The surface this binder covers on its target, a DUF4258 domain-containing protein from Candidatus Falkowbacteria, spans a helix and the neighbouring strands, with aromatic and aliphatic side chains interspersed among charged ones. The binder is a helical minibinder of 75 residues that meets this surface with helices 1 and 3.

Target sequence: MLHFSNYAGQKFDLLNKYKVFITKEQVEEAVRLSETTRQKEGYVFYKKADLTVVVKKINEISTIVTFFPS

Starting binder sequence: SIKDRKLLEALETEAVKLIADGIDNPGVNAPERRRKLKAILKEVKRLQKIFEKAGDVDHVDEAVGAKFDIELFLQ

Co-folded model of the target and the binder:
């Protein structure tokens, strides 16, 4: 089960307001179809193309805590 | 605490605005933006430790998300 933290969820509207356009679909795709992964501080970094998505995984629950162009 | 949670939310909002502005206008006010983000980073790290000690996993994740964004932007 994959969902967004409050911080990650609010980024879409704020980034769009400042003309930085990253969609939920792109973020979810990067997790599902990642090309590479790495870990830092117990978080998994999923990378696809020029997008990195940072996830906290606890058993079957995955929370997107942030994402950024990379 | 409720006060700490509200502070984190305000810092998160300010950080996203500063980072987004820096992406959209990279040369404008860059030194001031950097100083503000460093200050926010320090507070976010402090709050992260508070939430870790309290066992507030959701707010640890909130703080860490903002922390990673700021660190990446400043590197």
């Amino acid at each position: 089960m994959l969902h967004f933290s409050n911080y990650a969820g609010q980024k879409f509207d704020l980034l769009n307001k400042y003309k930085v356009f990253i969609t939920k679909e792109q973020v979810e795709e990067a997790v599902r179809l990642s090309e590479t992964t790495r870990q830092k501080e117990g978080y998994v970094f999923y990378k696809k193309a020029d997008l990195t998505v940072v996830v906290k995984k606890i058993n079957e629950i995955s929370t997107i805590v942030t994402f950024f162009p990379s | 605490s409720i006060k700490d949670r509200k502070l984190l939310e305000a810092l998160e909002t300010e950080a996203v605005k500063l980072i987004a502005d820096g992406i959209d206008n990279p040369g404008v006010n860059a030194p001031e933006r950097r100083r503000k983000l460093k200050a926010i980073l320090k507070e976010v790290k402090r709050l992260q430790k508070i939430f870790e000690k309290a066992g507030d996993v959701d707010h640890v994740d909130e703080a860490v998300g903002a922390k990673f964004d700021i660190e990446l932007f400043l590197q």

All structures and binding changes here are computed, and none is confirmed by measurement. Each variant adds substitutions to the running best, initially the starting binder.

What does D61V/G65Y do to affinity for the target? On helix 3, binder D61 forms a salt bridge with target K56 and a hydrogen bond with Y43, while binder G65 grazes target Y7, V65 and T66.

Prediction: It lowers it sharply, and no reliable bound arrangement emerges. Tyrosine may be too bulky for the glycine's place, though the loss of aspartate could also contribute.

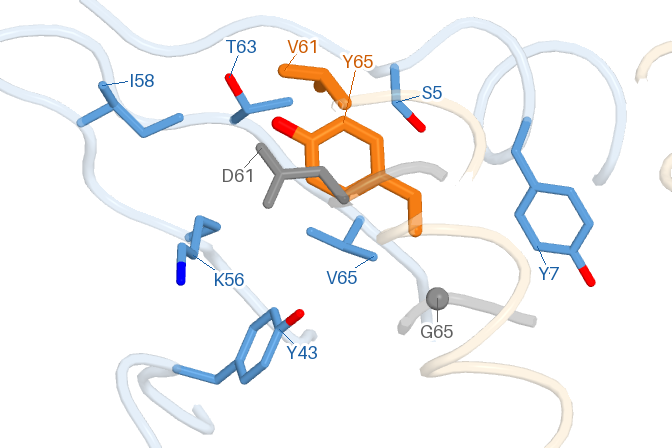
D61V/G65Y, with old side chains in gray, new ones in orange, and target residues including Y7, Y43, K56 and V65 in blue. Dashes in these pictures mark polar contacts in a single prediction; some don't hold up in repeat predictions, and the text doesn't count them.

Does E62T/F68A improve binding? Binder E62 hydrogen-bonds to the backbone of target N6 and Y7. Further along helix 3, binder F68 nestles among target K40, E41, Y43, F45 and V54.

Prediction: No, it makes binding far worse. The complex cannot be modelled with confidence. Removing a large ring from a partly aromatic patch is a plausible cause, but neither substitution is tested alone.

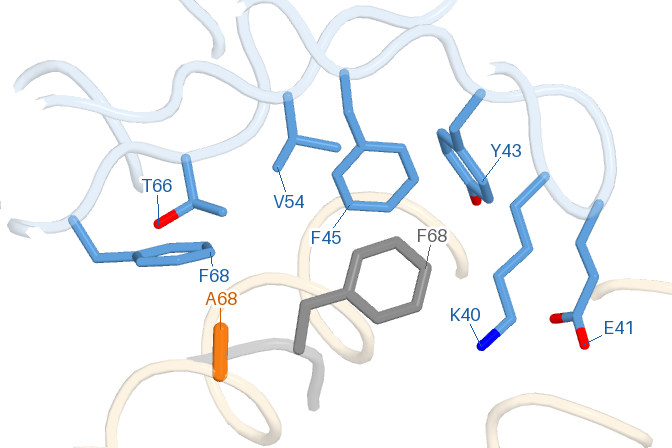
F68A beside target K40, E41, Y43, F45 and V54.

Is binding impaired by E71M? This helix 3 glutamate only brushes target K40.

Prediction: Yes, it is impaired. Methionine makes equally little contact, and binder D61 loses its salt bridge to target K56. A negative charge near target K40 may be useful even without close packing.

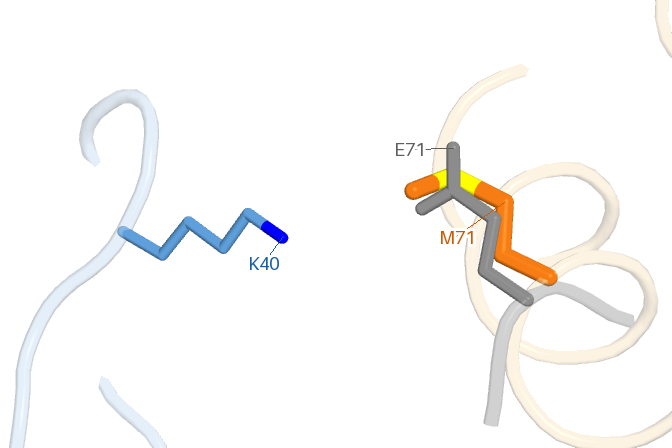
E71M beside target K40.

If K17E were made, would binding suffer? Binder K17, on helix 1, rests against target Y18.

Prediction: No, it would hold steady. The glutamate trades that packing for a salt bridge with the target's own K17, perhaps an even exchange. The starting binder remains the running best.

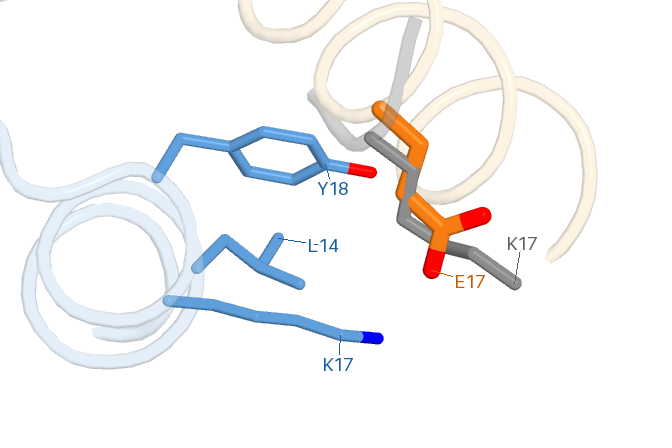
K17E near target L14, K17 and Y18.

Is D24V/E62M likely to hurt the interaction? Binder D24, on helix 1, skims target Y18 and K19, and binder E62 bonds to the backbone of target N6 and Y7.

Prediction: No, the interaction probably stays the same, and the pair is not kept. V24 remains peripheral, while M62 loses the backbone bonds but still lies against target Y7. New packing by binder V16, I19 and F73 may compensate.

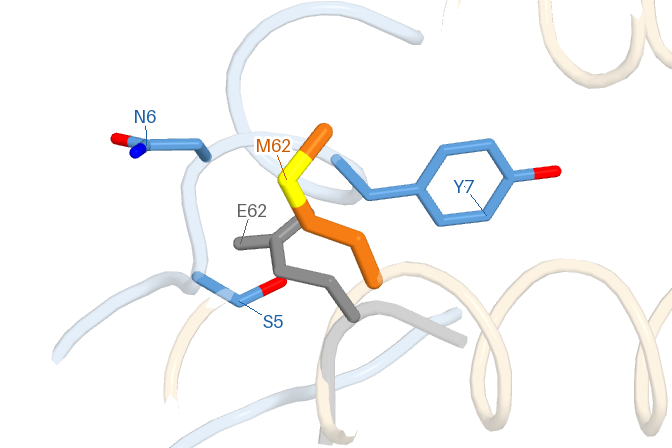
E62M near target S5, N6 and Y7.

What does L72N do to affinity? Binder L72, near the end of helix 3, leans on target F68.

Prediction: It raises it, making this variant the running best. Asparagine touches the same target ring, so the contacts do not explain the gain.

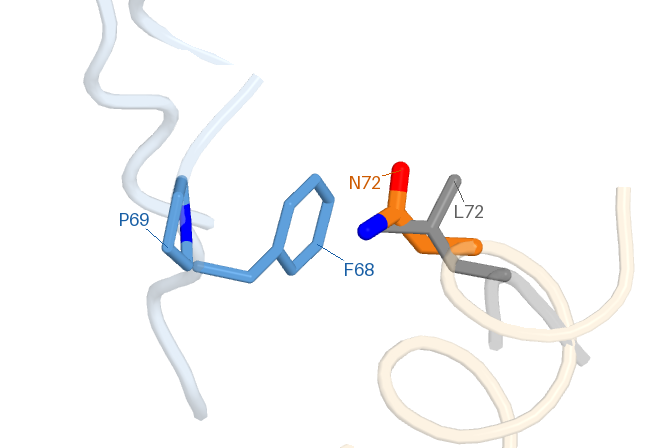
L72N beside target F68 and P69.

Does L8A/E12S improve binding? On helix 1, L8 has no persistent contact with the target, and E12 lies against target Y7.

Prediction: Yes, and both substitutions carry forward. A8 stays out of contact and S12 still meets target Y7, although binder D61 and E62 each lose a hydrogen bond. A small, uncharged side chain may suit the tyrosine ring better, but the credit belongs to the pair.

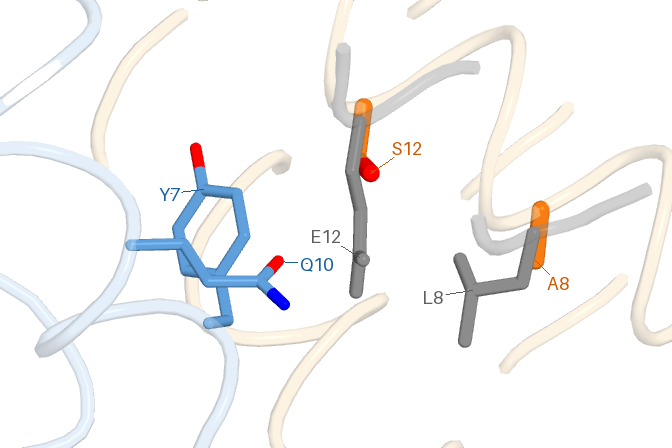
L8A/E12S with target Y7 and Q10.

Is binding impaired by K17L/F68H? Binder K17 contacts target Y18, and binder F68 occupies the patch around target Y43, F45 and V54.

Prediction: Yes, severely. L17 keeps target Y18 and adds L14, but H68 retains only target F45 and V54, losing K40, E41 and Y43. The smaller, more polar ring is the likelier culprit, consistent with the variant containing F68A.

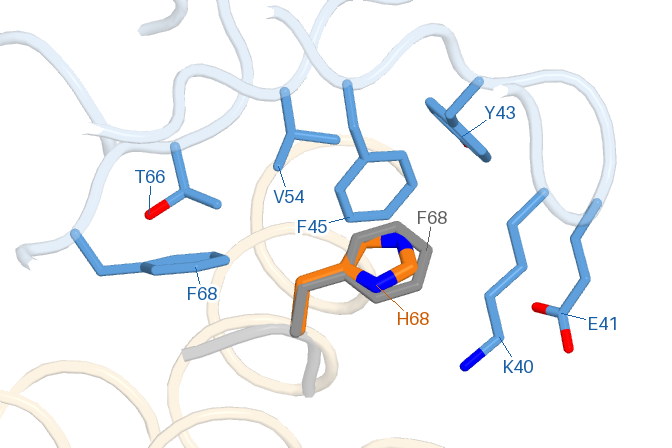
F68H among target K40, E41, Y43, F45 and V54.

Would binding suffer with D61Q/A66S? Binder D61 now touches target S5 and V65 and pairs with K56, while binder A66, also on helix 3, just reaches target Y7.

Prediction: No, it would hold steady, leaving the running best unchanged. Q61 keeps only target S5, and S66 remains marginal. The salt bridge therefore seems dispensable.

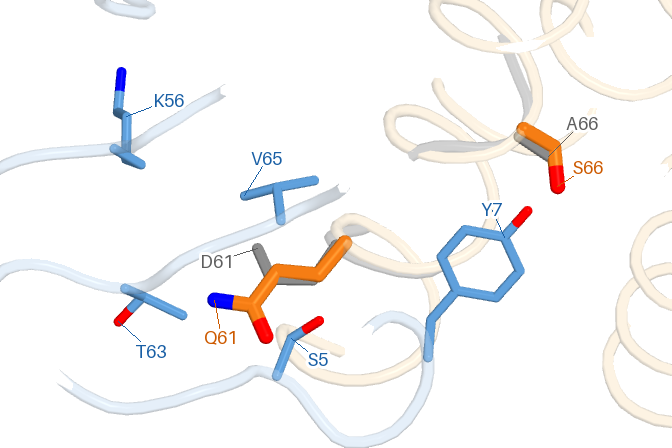
D61Q/A66S with target S5, Y7, K56 and V65.

Would you expect D69M to hurt the interaction? Binder D69, on helix 3, hydrogen-bonds to target Y7 and T66 and forms a salt bridge with K11.

Prediction: Yes, it likely hurts a great deal. Methionine settles against target F68 instead, and binder S12 and V16 both lose contact with target Y7. The carboxylate appears to tie the target's helix and strand to the binder in a way that a nonpolar chain cannot.

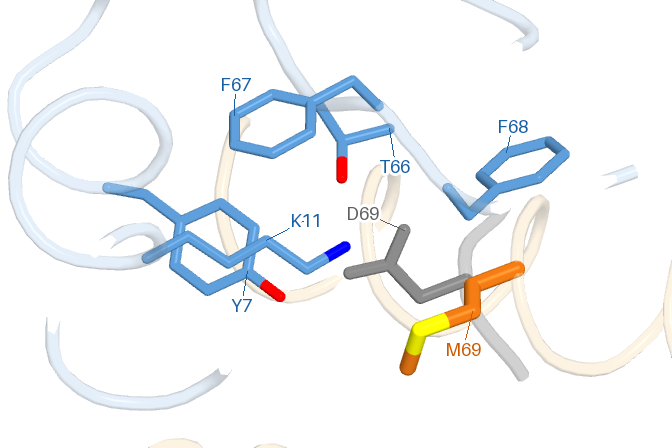
D69M with target Y7, K11, T66 and F68.

What happens to affinity with D21Q/E62R? Binder D21, on helix 1, touches target Y18, and binder E62 now simply rests on target Y7.

Prediction: It rises, and this variant becomes the running best. Both contacts persist, and R62 adds a hydrogen bond to target Q10. Binder V16 also reaches target L15, and binder D58 meets target N6. Arginine's length and hydrogen-bond donors may explain the gain, though Q21 could share in it.

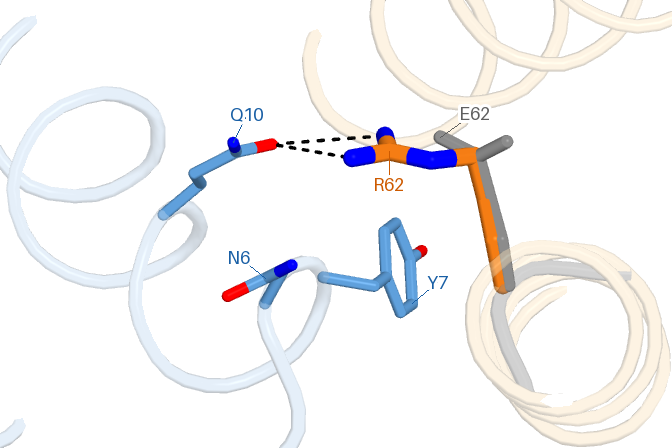
E62R near target N6, Y7 and Q10.

Does Q21E/A30M improve binding? Binder Q21 sits against target Y18, while A30, on helix 2, has no lasting target contact.

Prediction: No, it is roughly neutral and is not carried forward. E21 keeps the tyrosine contact and M30 gains none, suggesting that position 21 accepts either an amide or an acid.

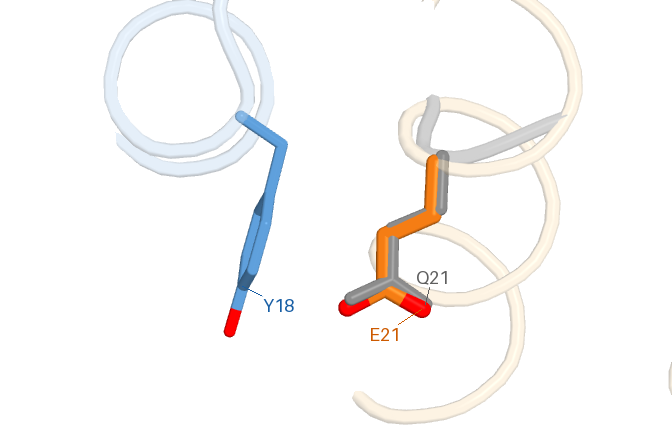
Q21E beside target Y18.

Is binding impaired by D61T/V64A? Binder D61 contacts target S5, K56 and V65, and binder V64, a helical turn away, touches target Y43.

Prediction: No, it is preserved, and the running best stands. T61 keeps only target V65, A64 still reaches target Y43, and binder V57 picks up target I58. Again the salt bridge looks optional.

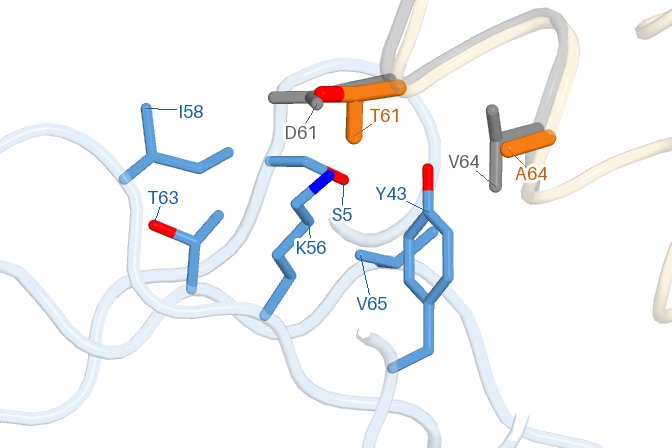
D61T/V64A with target Y43, K56, I58 and V65.

If A66M/D69H were made, would binding suffer? Binder A66 lightly contacts target Y7, while binder D69 links target Y7, K11 and T66.

Prediction: Yes, it would suffer. M66 adds little contact. H69 hydrogen-bonds to target K11 and touches target F68, but the salt bridge and the bonds to Y7 and T66 are gone. Histidine seems to replace only part of what aspartate supplies.

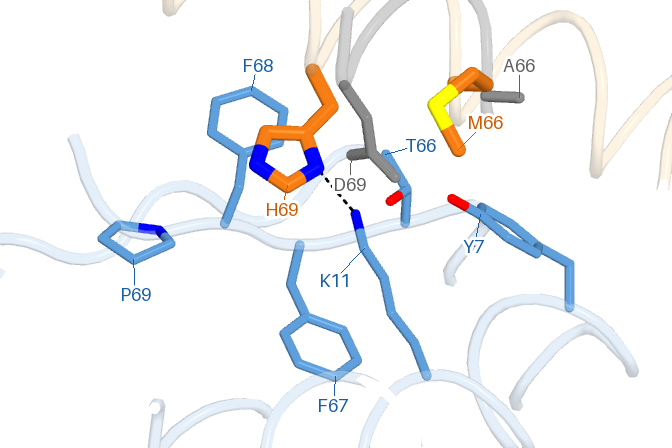
A66M/D69H with target Y7, K11, T66 and F68.

Could you say whether D61Q/G65Q is likely to hurt the interaction? Binder D61 pairs with target K56, and binder G65 makes only faint contact with target Y7, V65 and T66.

Prediction: Yes, it likely hurts badly. Q61 retains target V65, while Q65 presses on target Y7 and hydrogen-bonds to S5 and the V65 backbone. Since D61Q is tolerated alongside A66S, suspicion falls on Q65, whose bulk may disturb the fit despite its new bonds.

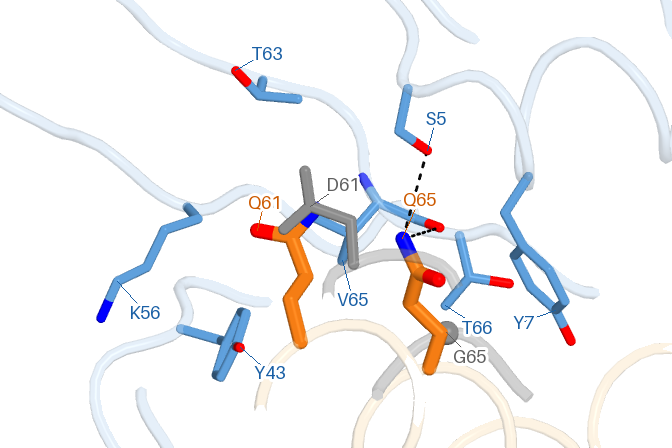
D61Q/G65Q with target S5, Y7, K56 and V65.

What does V16W/N72I do to affinity? Binder V16, on helix 1, fits among target Y7, K11, L14 and L15. In the running best, N72 touches target F68 and hydrogen-bonds to the backbone of target P69.

Prediction: It lowers it greatly. W16 keeps those neighbours and bonds to target Y7, but binder T13, K17 and Q21 lose their packing on the target helix. I72 keeps the ring contact without the backbone bond. Tryptophan may prop the helices apart, and the lost bond may add to the cost.

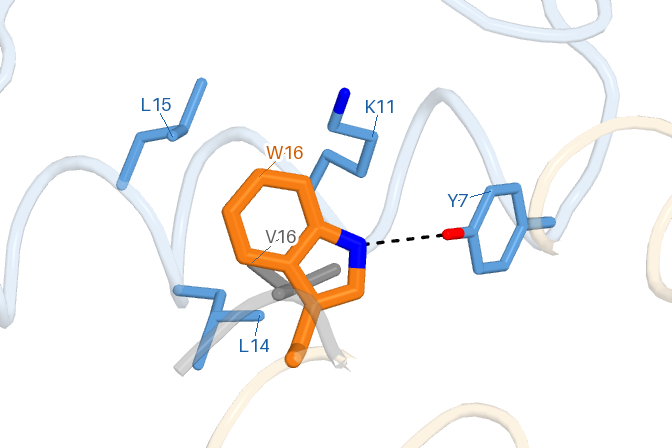
V16W among target Y7, K11, L14 and L15.

Does G65N improve binding? With no side chain, binder G65 only skirts target Y7, V65 and T66.

Prediction: No, it makes binding far worse. Asparagine packs against all three, while binder D58 loses target N6 and binder D61 loses target S5, despite regaining a bond to Y43. This single substitution suggests that even a modest side chain here unseats helix 3.

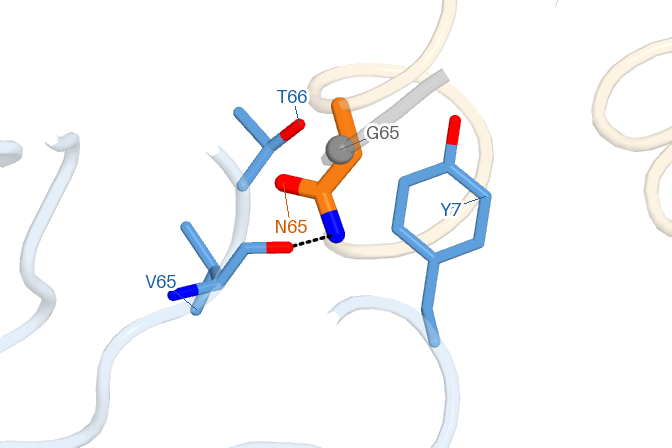
G65N against target Y7, V65 and T66.

The overall best design carries L8A/E12S/D21Q/E62R/L72N. It is predicted to bind far better than the start, with a confidently modelled interface.

Final binder sequence: SIKDRKLAEALSTEAVKLIAQGIDNPGVNAPERRRKLKAILKEVKRLQKIFEKAGDVDHVDRAVGAKFDIENFLQ

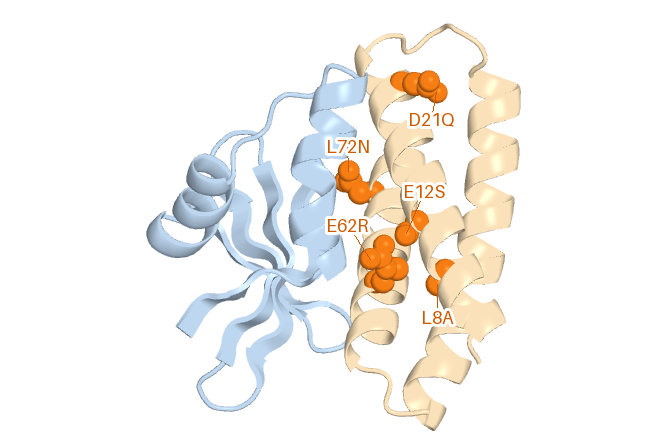
The whole final complex, with the target in pale blue, the binder in pale orange and side chains that differ from the start as orange spheres.

The predictions favor a binder whose helix 3 carries three features: glycine at 65, facing target Y7, V65 and T66; phenylalanine at 68, covering the patch around target Y43, F45 and V54; and aspartate at 69, bonding to target Y7, K11 and T66. Around these, they favor asparagine at 72 beside target F68 and P69, and glutamate at 71 near target K40. On helix 1, a compact valine at 16 appears to suit the target's helix. Serine at 12 and arginine at 62, both against target Y7, are favored as parts of the pairs L8A/E12S and D21Q/E62R.

Binder positions 17, 21, 61 and 64 appear more forgiving. The predictions argue against adding a side chain at 65, shrinking the ring at 68, removing the carboxylate at 69, or combining a bulky residue at 16 with a nonpolar one at 72. On this surface, extra local contacts seem to be worth little when they disturb the fit of the rest of the helix.